# A nanobody against an ASCH domain-containing protein

The target is an ASCH domain-containing protein from Chlorobiaceae. Its site combines a strand (S18 to R21), helical residues (Q13, C97, V100, E101) and loops (P23, K24, N103, R106 to I108).

Target sequence: MDFSEFVLAFHEQIKVGSIFRNPKKGDSTVMSVKNGKVRYKREESNFYISIEVLYQAYSTFIGRKMSTKDLKAYKPEIFDQNGTPPGHGCNTTFLLCVLVEMNLARSIEGKGVSGDPFFVIIDSY

Starting nanobody: EVQLLESGGGLVQAGDSLRLSCAASGRTSSIKVMGWFRQAPGKEREFVAAIRLRRGSTYYADSVKGRFTISRDNAKNTVYLQMNSLKPEDTAIYYCAAIRAIIVTPDFRDADIDYWGQGTQVTVSS

This is the structural model for those sequences.
């Protein structure tokens, strides 16, 4: 789908107050969606990611496997706590959760360990 | 503040069918996933089946695939487990389970469950 379609589908399917059970442990709660940016809370910390970045990752990996490792390499300033400037690893799993909820991927797979990172296979439809 | 009430358990013979029901009450709008776990005597509670209430996606343990079917009636806040071709090893207490978070993995673990029912006994005689 194109960006305009993605934004509409995002607003339809990802609501403020939505709780995602993270693949490893804990929850991520959507706190606000404002000016094209999502604020979500994990435990006591708030994180931010733009809908545009979510789309860019989706579009780049459409029809392919996309892992948390792939995302850290793709945009470390968003996804890699070791990036320059540092991103946030939580953004990787949040993006995967969003794509599954939007029915653009079936489920998050992998064990979330070295050599077997969390991933999705993004549908090409 | 969600209550789950199972019904439909009983004693049946191997090869028979049985249908379990689980009605949710209280703050049911917060529930995203409902399903069934079971616990045989002396064993750990194990996943049986689950359904995502919004999308209707279903998930089954390998031991029950092709024999059990989970379904939902969202208007009644109820899920059903149709159990066909029952075997003595299906004998267990069956627990309804509900999750208020969106589950995005194929794994359904005890630790992910927010609400449990009291359980209903299913006994399959040989």
């Amino acid at each position: 789908m194109d960006f305009s379609e993605f934004v509409l589908a995002f607003h339809e399917q990802i609501k403020v107050g939505s709780i995602f059970r993270n693949p490893k442990k804990g929850d991520s709660t959507v706190m606000s969606v404002k000016n094209g940016k999502v604020r979500y809370k994990r435990e006591e910390s708030n994180f931010y990611i733009s809908i545009e970045v979510l789309y860019q990752a989706y579009s780049t990996f459409i029809g392919r496997k996309m892992s948390t490792k792939d995302l850290k390499a793709y945009k470390p300033e968003i996804f890699d706590q070791n990036g320059t400037p540092p991103g946030h690893g939580c953004n990787t799993t949040f993006l995967l959760c969003v794509l599954v909820e939007m029915n653009l991927a079936r489920s998050i797979e992998g064990k979330g360990v070295s050599g077997d990172p969390f991933f999705v296979i993004i549908d090409s439809y | 503040e969600v209550q789950l009430l199972e019904s439909g358990g009983g004693l049946v013979q191997a090869g028979d069918s049985l249908r379990l029901s689980c009605a949710a009450s209280g703050r049911t709008s917060s529930i995203k996933v409902m399903g069934w776990f079971r616990q045989a005597p002396g064993k750990e509670r194990e996943f049986v089946a689950a359904i995502r209430l919004r999308r209707g996606s279903t998930y089954y343990a390998d031991s029950v695939k092709g024999r059990f079917t989970i379904s939902r009636d969202n208007a009644k806040n109820t899920v059903y487990l149709q159990m066909n071709s029952l075997k003595p090893e299906d004998t267990a207490i069956y627990y309804c389970a509900a999750i208020r978070a969106i589950i995005v993995t194929p794994d359904f673990r005890d630790a992910d469950i927010d609400y449990w029912g009291q359980g209903t006994q299913v006994t399959v005689s040989s």

Numbering is sequential along each chain, without an antibody scheme. All structures and outcomes here are computed, and none is measured in a laboratory. Each step replaces binder residues in the parent, the best design so far.

## 1. Positions 112 and 114

If D to E at positions 112 and 114 is tested, it should come out behind the parent. In CDR3, D112 hydrogen-bonds through its backbone to target R21, and D114 forms a salt bridge with it. The variant has no reliable docking. Charge is conserved, so the added length may be responsible.

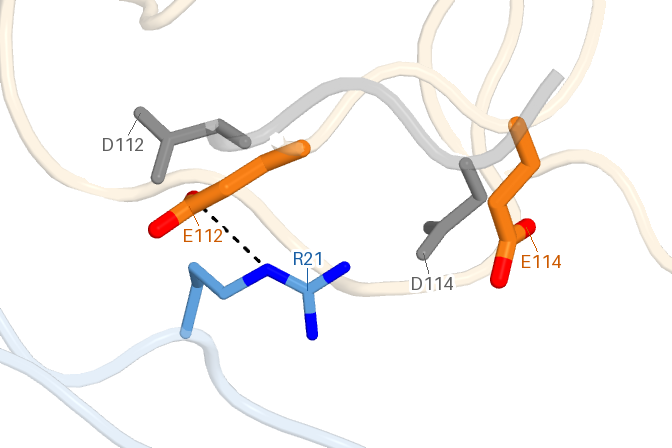
D to E at positions 112 and 114 near target R21, with old side chains gray, new ones orange and target residues blue. The close-ups each come from a single predicted structure, whose polar contacts are dashed; a bond that most other predictions lack is treated as absent in the text.

## 2. Position 99

I to L at position 99 appears to impair predicted binding. I99, in CDR3, only grazes target R21, yet its isomer leaves the binder without a credible placement. The contacts do not explain this.

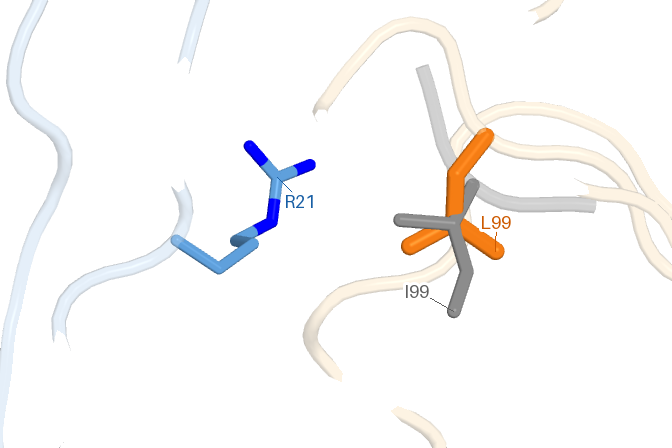
I to L at position 99, near target R21.

## 3. Positions 54 and 55

Once R to S at position 54 and R to D at position 55 are introduced, the binder is predicted to be weaker. In CDR2, R54 forms a salt bridge with target E101, while R55 hydrogen-bonds to that residue's backbone and to target Q13. No dependable complex emerges, plausibly because two positive charges give way to a negative one near a glutamate.

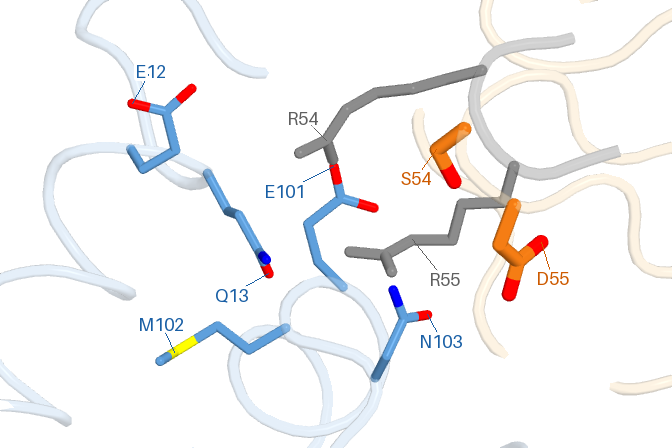
R to S at position 54 and R to D at position 55, with target Q13, E101 and N103.

## 4. Positions 102 and 114

With I to R at position 102 and D to G at position 114, the modelled association seems to deteriorate sharply. I102, in CDR3, pairs its backbone with target I19 and R21 and rests against F20 and E101. The variant's placement is uncertain. Both the charge introduced beside F20 and the removal of binder D114's salt bridge could be costly.

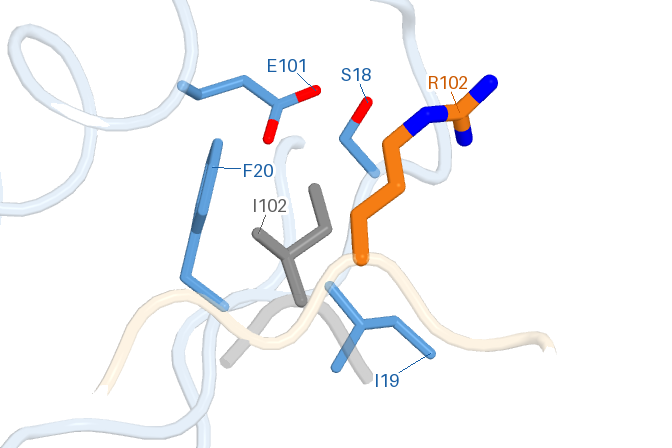
I to R at position 102, with target S18, I19, F20 and E101.

## 5. Positions 33 and 104

If V to T at positions 33 and 104 is tested, it should come out ahead of the parent. Position 33, in CDR1, makes no lasting contact either way. Threonine is branched like valine, and at 104 in CDR3 it keeps both the packing against target C97, V100 and I108 and the backbone pairing with I108. Salt bridges appear from binder R52 to target E101 and from binder D112 to target R21, suggesting an indirect benefit. Both replacements carry forward.

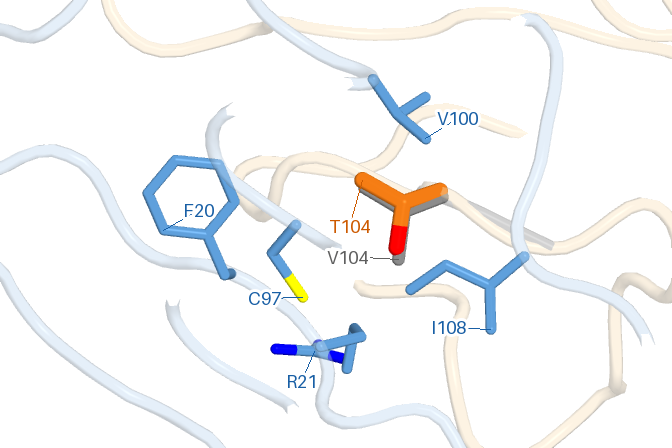
V to T at position 104, with target C97, V100 and I108.

## 6. Positions 102 and 112

I to H at position 102 with D to M at position 112 appears to impair predicted binding. H102 preserves the backbone pairing and adds a hydrogen bond to target E101. M112 still lies against target R21 but loses the salt bridge and backbone hydrogen bond, which may outweigh anything histidine offers.

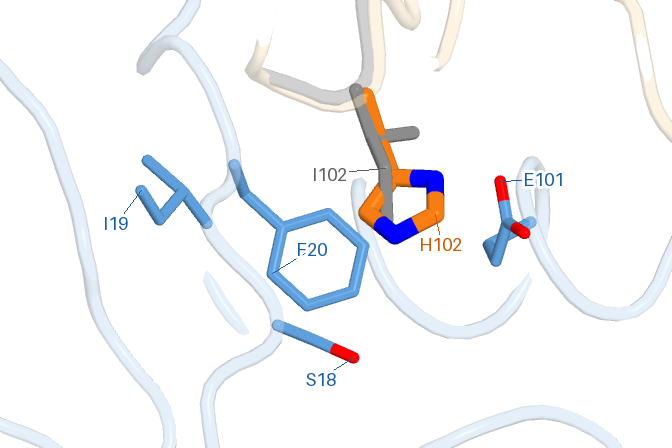
I to H at position 102, with target S18, I19, F20 and E101.

## 7. Positions 104 and 112

Once T to V at position 104 and D to F at position 112 are introduced, the binder is expected to be weaker. Valine makes the same contacts as threonine. F112 retains packing and the backbone hydrogen bond to target R21 but cannot form the salt bridge, a plausible though unisolated cause.

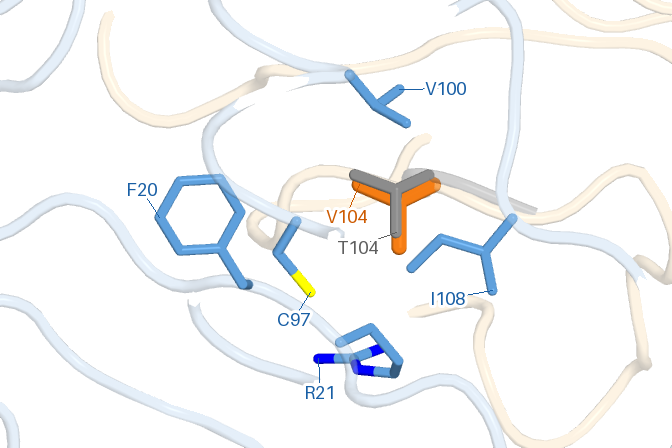
T to V at position 104, with target C97, V100 and I108.

## 8. Positions 55 and 108

With R to N at position 55 and F to V at position 108, the computed association seems to improve. N55 gives up arginine's contacts with target Q13 and N103 but keeps the hydrogen bond to E101's backbone. Binder position 108, in CDR3, has no steady partner before or after. Binder T58 gains a backbone hydrogen bond to target R106 and binder Y59 meets target S107, so CDR2 may sit better. Both replacements join the parent.

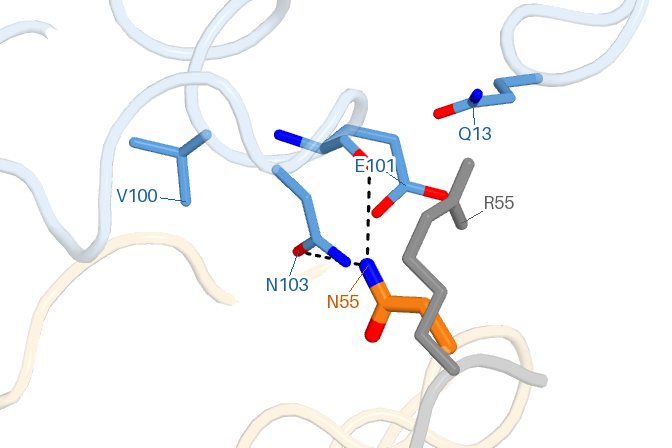
R to N at position 55, with target Q13, V100, E101 and N103.

## 9. Positions 99 and 105

If I to L at position 99 is tested with T to S at position 105, the pair should come out ahead of the parent. L99 merely brushes target R21, as isoleucine does. Position 105, in CDR3, trades packing against target P23 for faint contact with S107 and I108, and binder I103 loosens from target R21. These contacts do not explain the gain. Leucine alone loses in step 2, so its effect may depend on context. Both are kept.

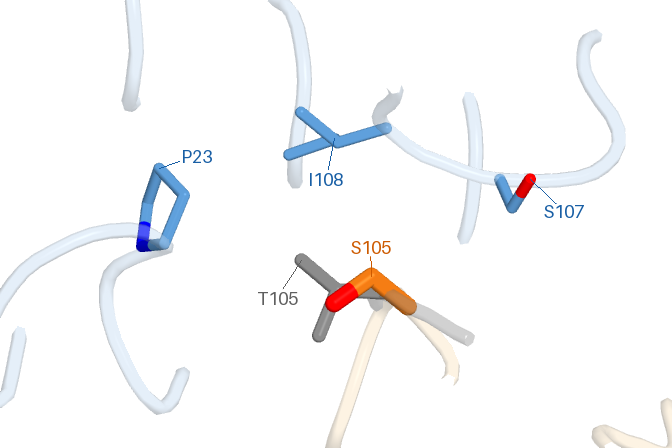
T to S at position 105, with target P23, S107 and I108.

## 10. Positions 52 and 105

R to K at position 52 with S to E at position 105 appears to impair predicted binding severely. R52, in CDR2, pairs with target E101 and hydrogen-bonds to V100's backbone. The variant has no trustworthy docking. Lysine may not reproduce arginine's forked bonding, or glutamate may fit poorly beside hydrophobic target I108.

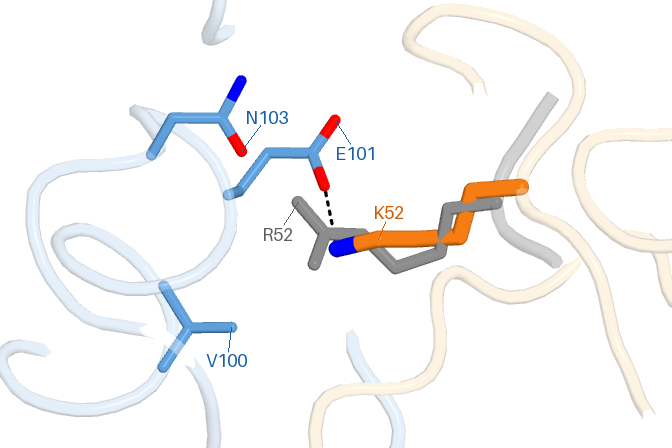
R to K at position 52, with target V100, E101 and N103.

## 11. Position 112

Once D to Q at position 112 is introduced, the binder is predicted to be weaker. Glutamine keeps the packing and backbone hydrogen bond with target R21 but loses the salt bridge, and added contacts from binder L99 and S105 do not compensate. This lone replacement suggests that aspartate's charge matters, consistent with steps 6 and 7.

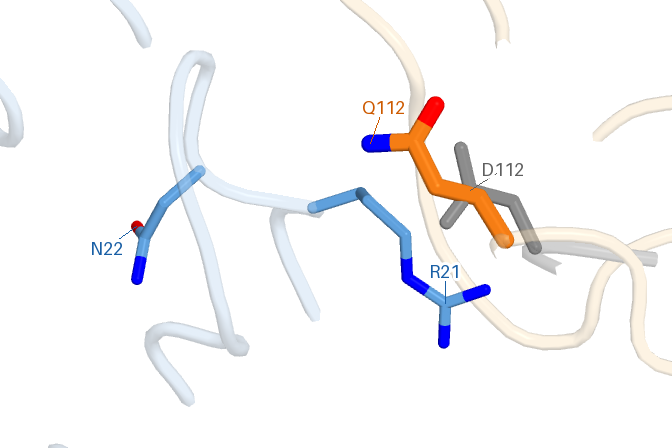
D to Q at position 112, with target R21 and N22.

## 12. Position 54

With R to K at position 54, the modelled association seems to deteriorate greatly. Arginine lies against target Q13 and engages both the carboxylate and backbone of E101, whereas lysine only skims them. Binder N55 and Y59 also lose hydrogen bonds, although CDR3 gains contacts. Positive charge alone seems insufficient, and arginine's reach and flat guanidinium group probably help seat CDR2.

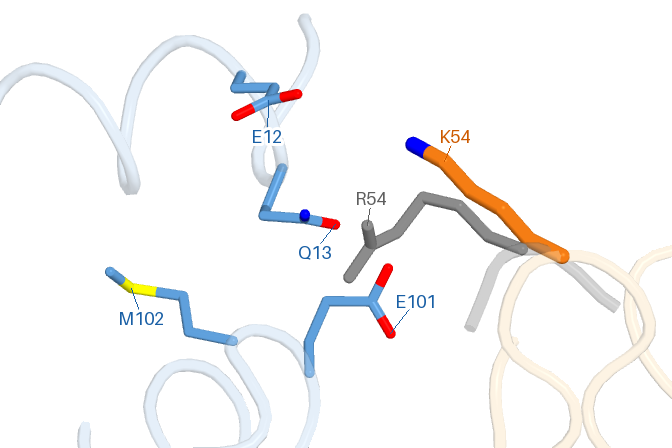
R to K at position 54, with target E12, Q13 and E101.

## 13. Position 59

If Y to W at position 59 is tested, it should come out about level with the parent. Tyrosine, in CDR2, hydrogen-bonds to target R106's backbone and rests on S107, while tryptophan hydrogen-bonds to S107. CDR3 gains contacts with target S107 and I108, but binder R52 leaves target V100. The changes may cancel, and tyrosine stays.

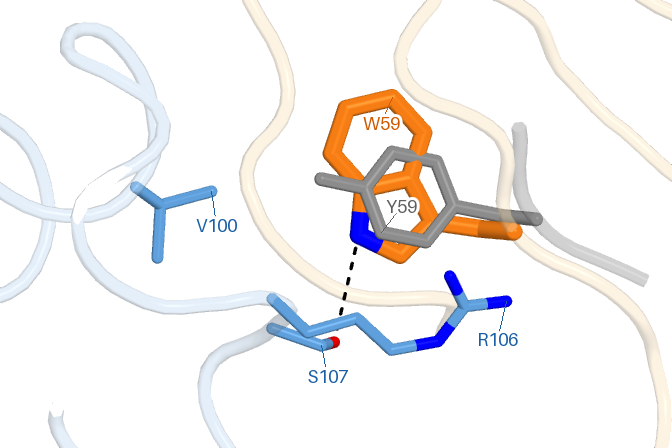
Y to W at position 59, with target V100, R106 and S107.

## 14. Position 57

S to N at position 57 appears to improve predicted binding. Asparagine keeps this CDR2 position's hydrogen bond to target N103, and its longer amide side chain may be what allows another to V100's backbone. Binder R52 releases target V100 and binder Y59 loses its bond to target R106, while binder S105 settles against target I108 and binder R109 bonds to target K24's backbone. N57 carries forward.

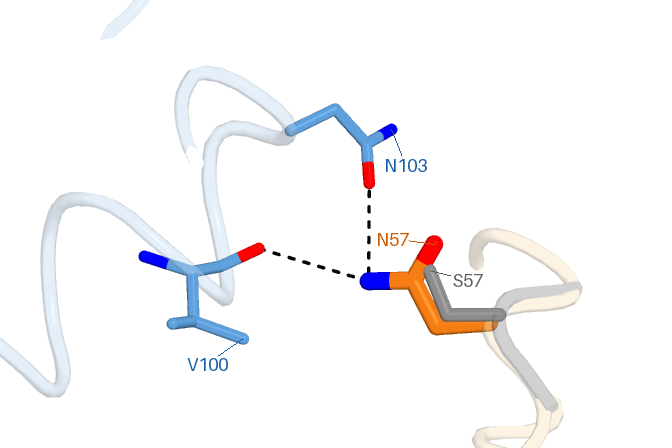
S to N at position 57, with target V100 and N103.

## 15. Positions 55 and 103

Once N to D at position 55 and I to M at position 103 are introduced, the binder is expected to be much weaker. N55 hydrogen-bonds to target E101's backbone, while I103, in CDR3, scarcely meets target R21. No convincing complex results. Aspartate lacks the amide's hydrogen-bond donor and may repel target E101, though methionine could also contribute.

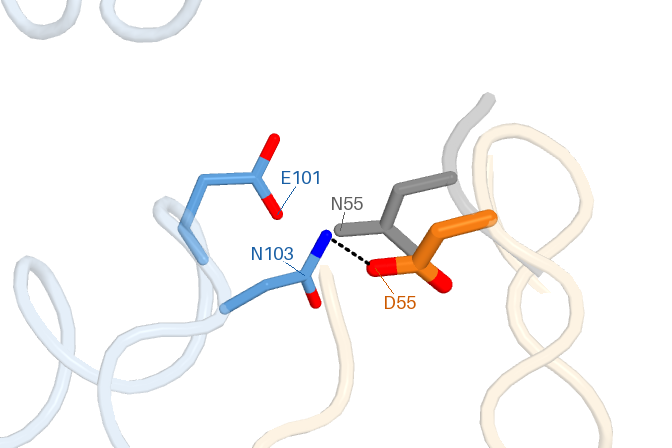
N to D at position 55, with target E101 and N103.

## 16. Position 55

With N to Y at position 55, the computed association seems to deteriorate markedly. Tyrosine loses the hydrogen bond to target E101's backbone and only grazes the surrounding residues. Binder N57 also loses its bond to target V100's backbone, which binder R52 regains. The rigid ring probably cannot follow the geometry available to asparagine or arginine.

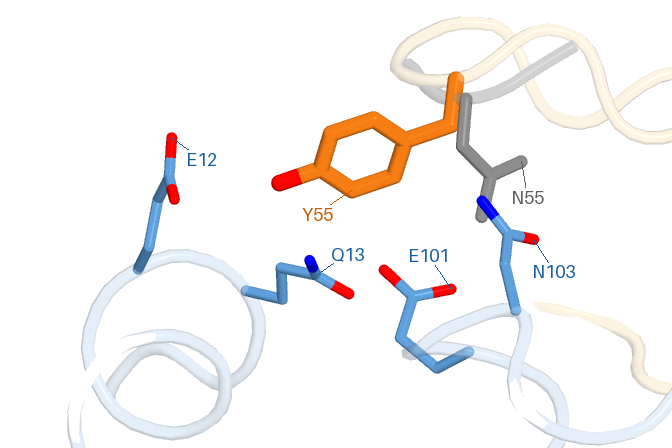
N to Y at position 55, with target E12, Q13, E101 and N103.

## What the target wants

The best design comes from step 14 and is predicted to bind far better than the start, with a confidently modelled interface. It carries T33, N55, N57, L99, T104, S105 and V108.

Final nanobody: EVQLLESGGGLVQAGDSLRLSCAASGRTSSIKTMGWFRQAPGKEREFVAAIRLRNGNTYYADSVKGRFTISRDNAKNTVYLQMNSLKPEDTAIYYCAALRAIITSPDVRDADIDYWGQGTQVTVSS

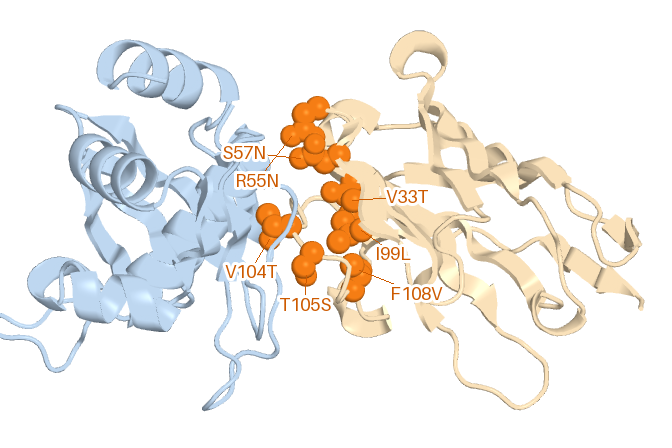
The final complex, with the target pale blue, the binder pale orange and side chains that differ from the start as orange spheres.

In CDR3, the predictions favor backbone pairing from I102 to the target's I19 and R21, and from T104 to the target's I108. Both positions carry compact, branched side chains, and D112 supplies a negative charge for target R21.

In CDR2, they favor R52 opposite target E101, asparagines at 55 and 57 bonding to the backbone of target E101 and V100, and either tyrosine or tryptophan at 59. Arginine is preferred at 54, although it is not among the final model's steady contacts.

The predictions disfavor lysine at 54, tyrosine at 55 and neutral residues at 112. Aspartate at 55, arginine at 102, lysine at 52, glutamate at 105 and changes at 114 also warrant caution, though each is seen only in paired replacements.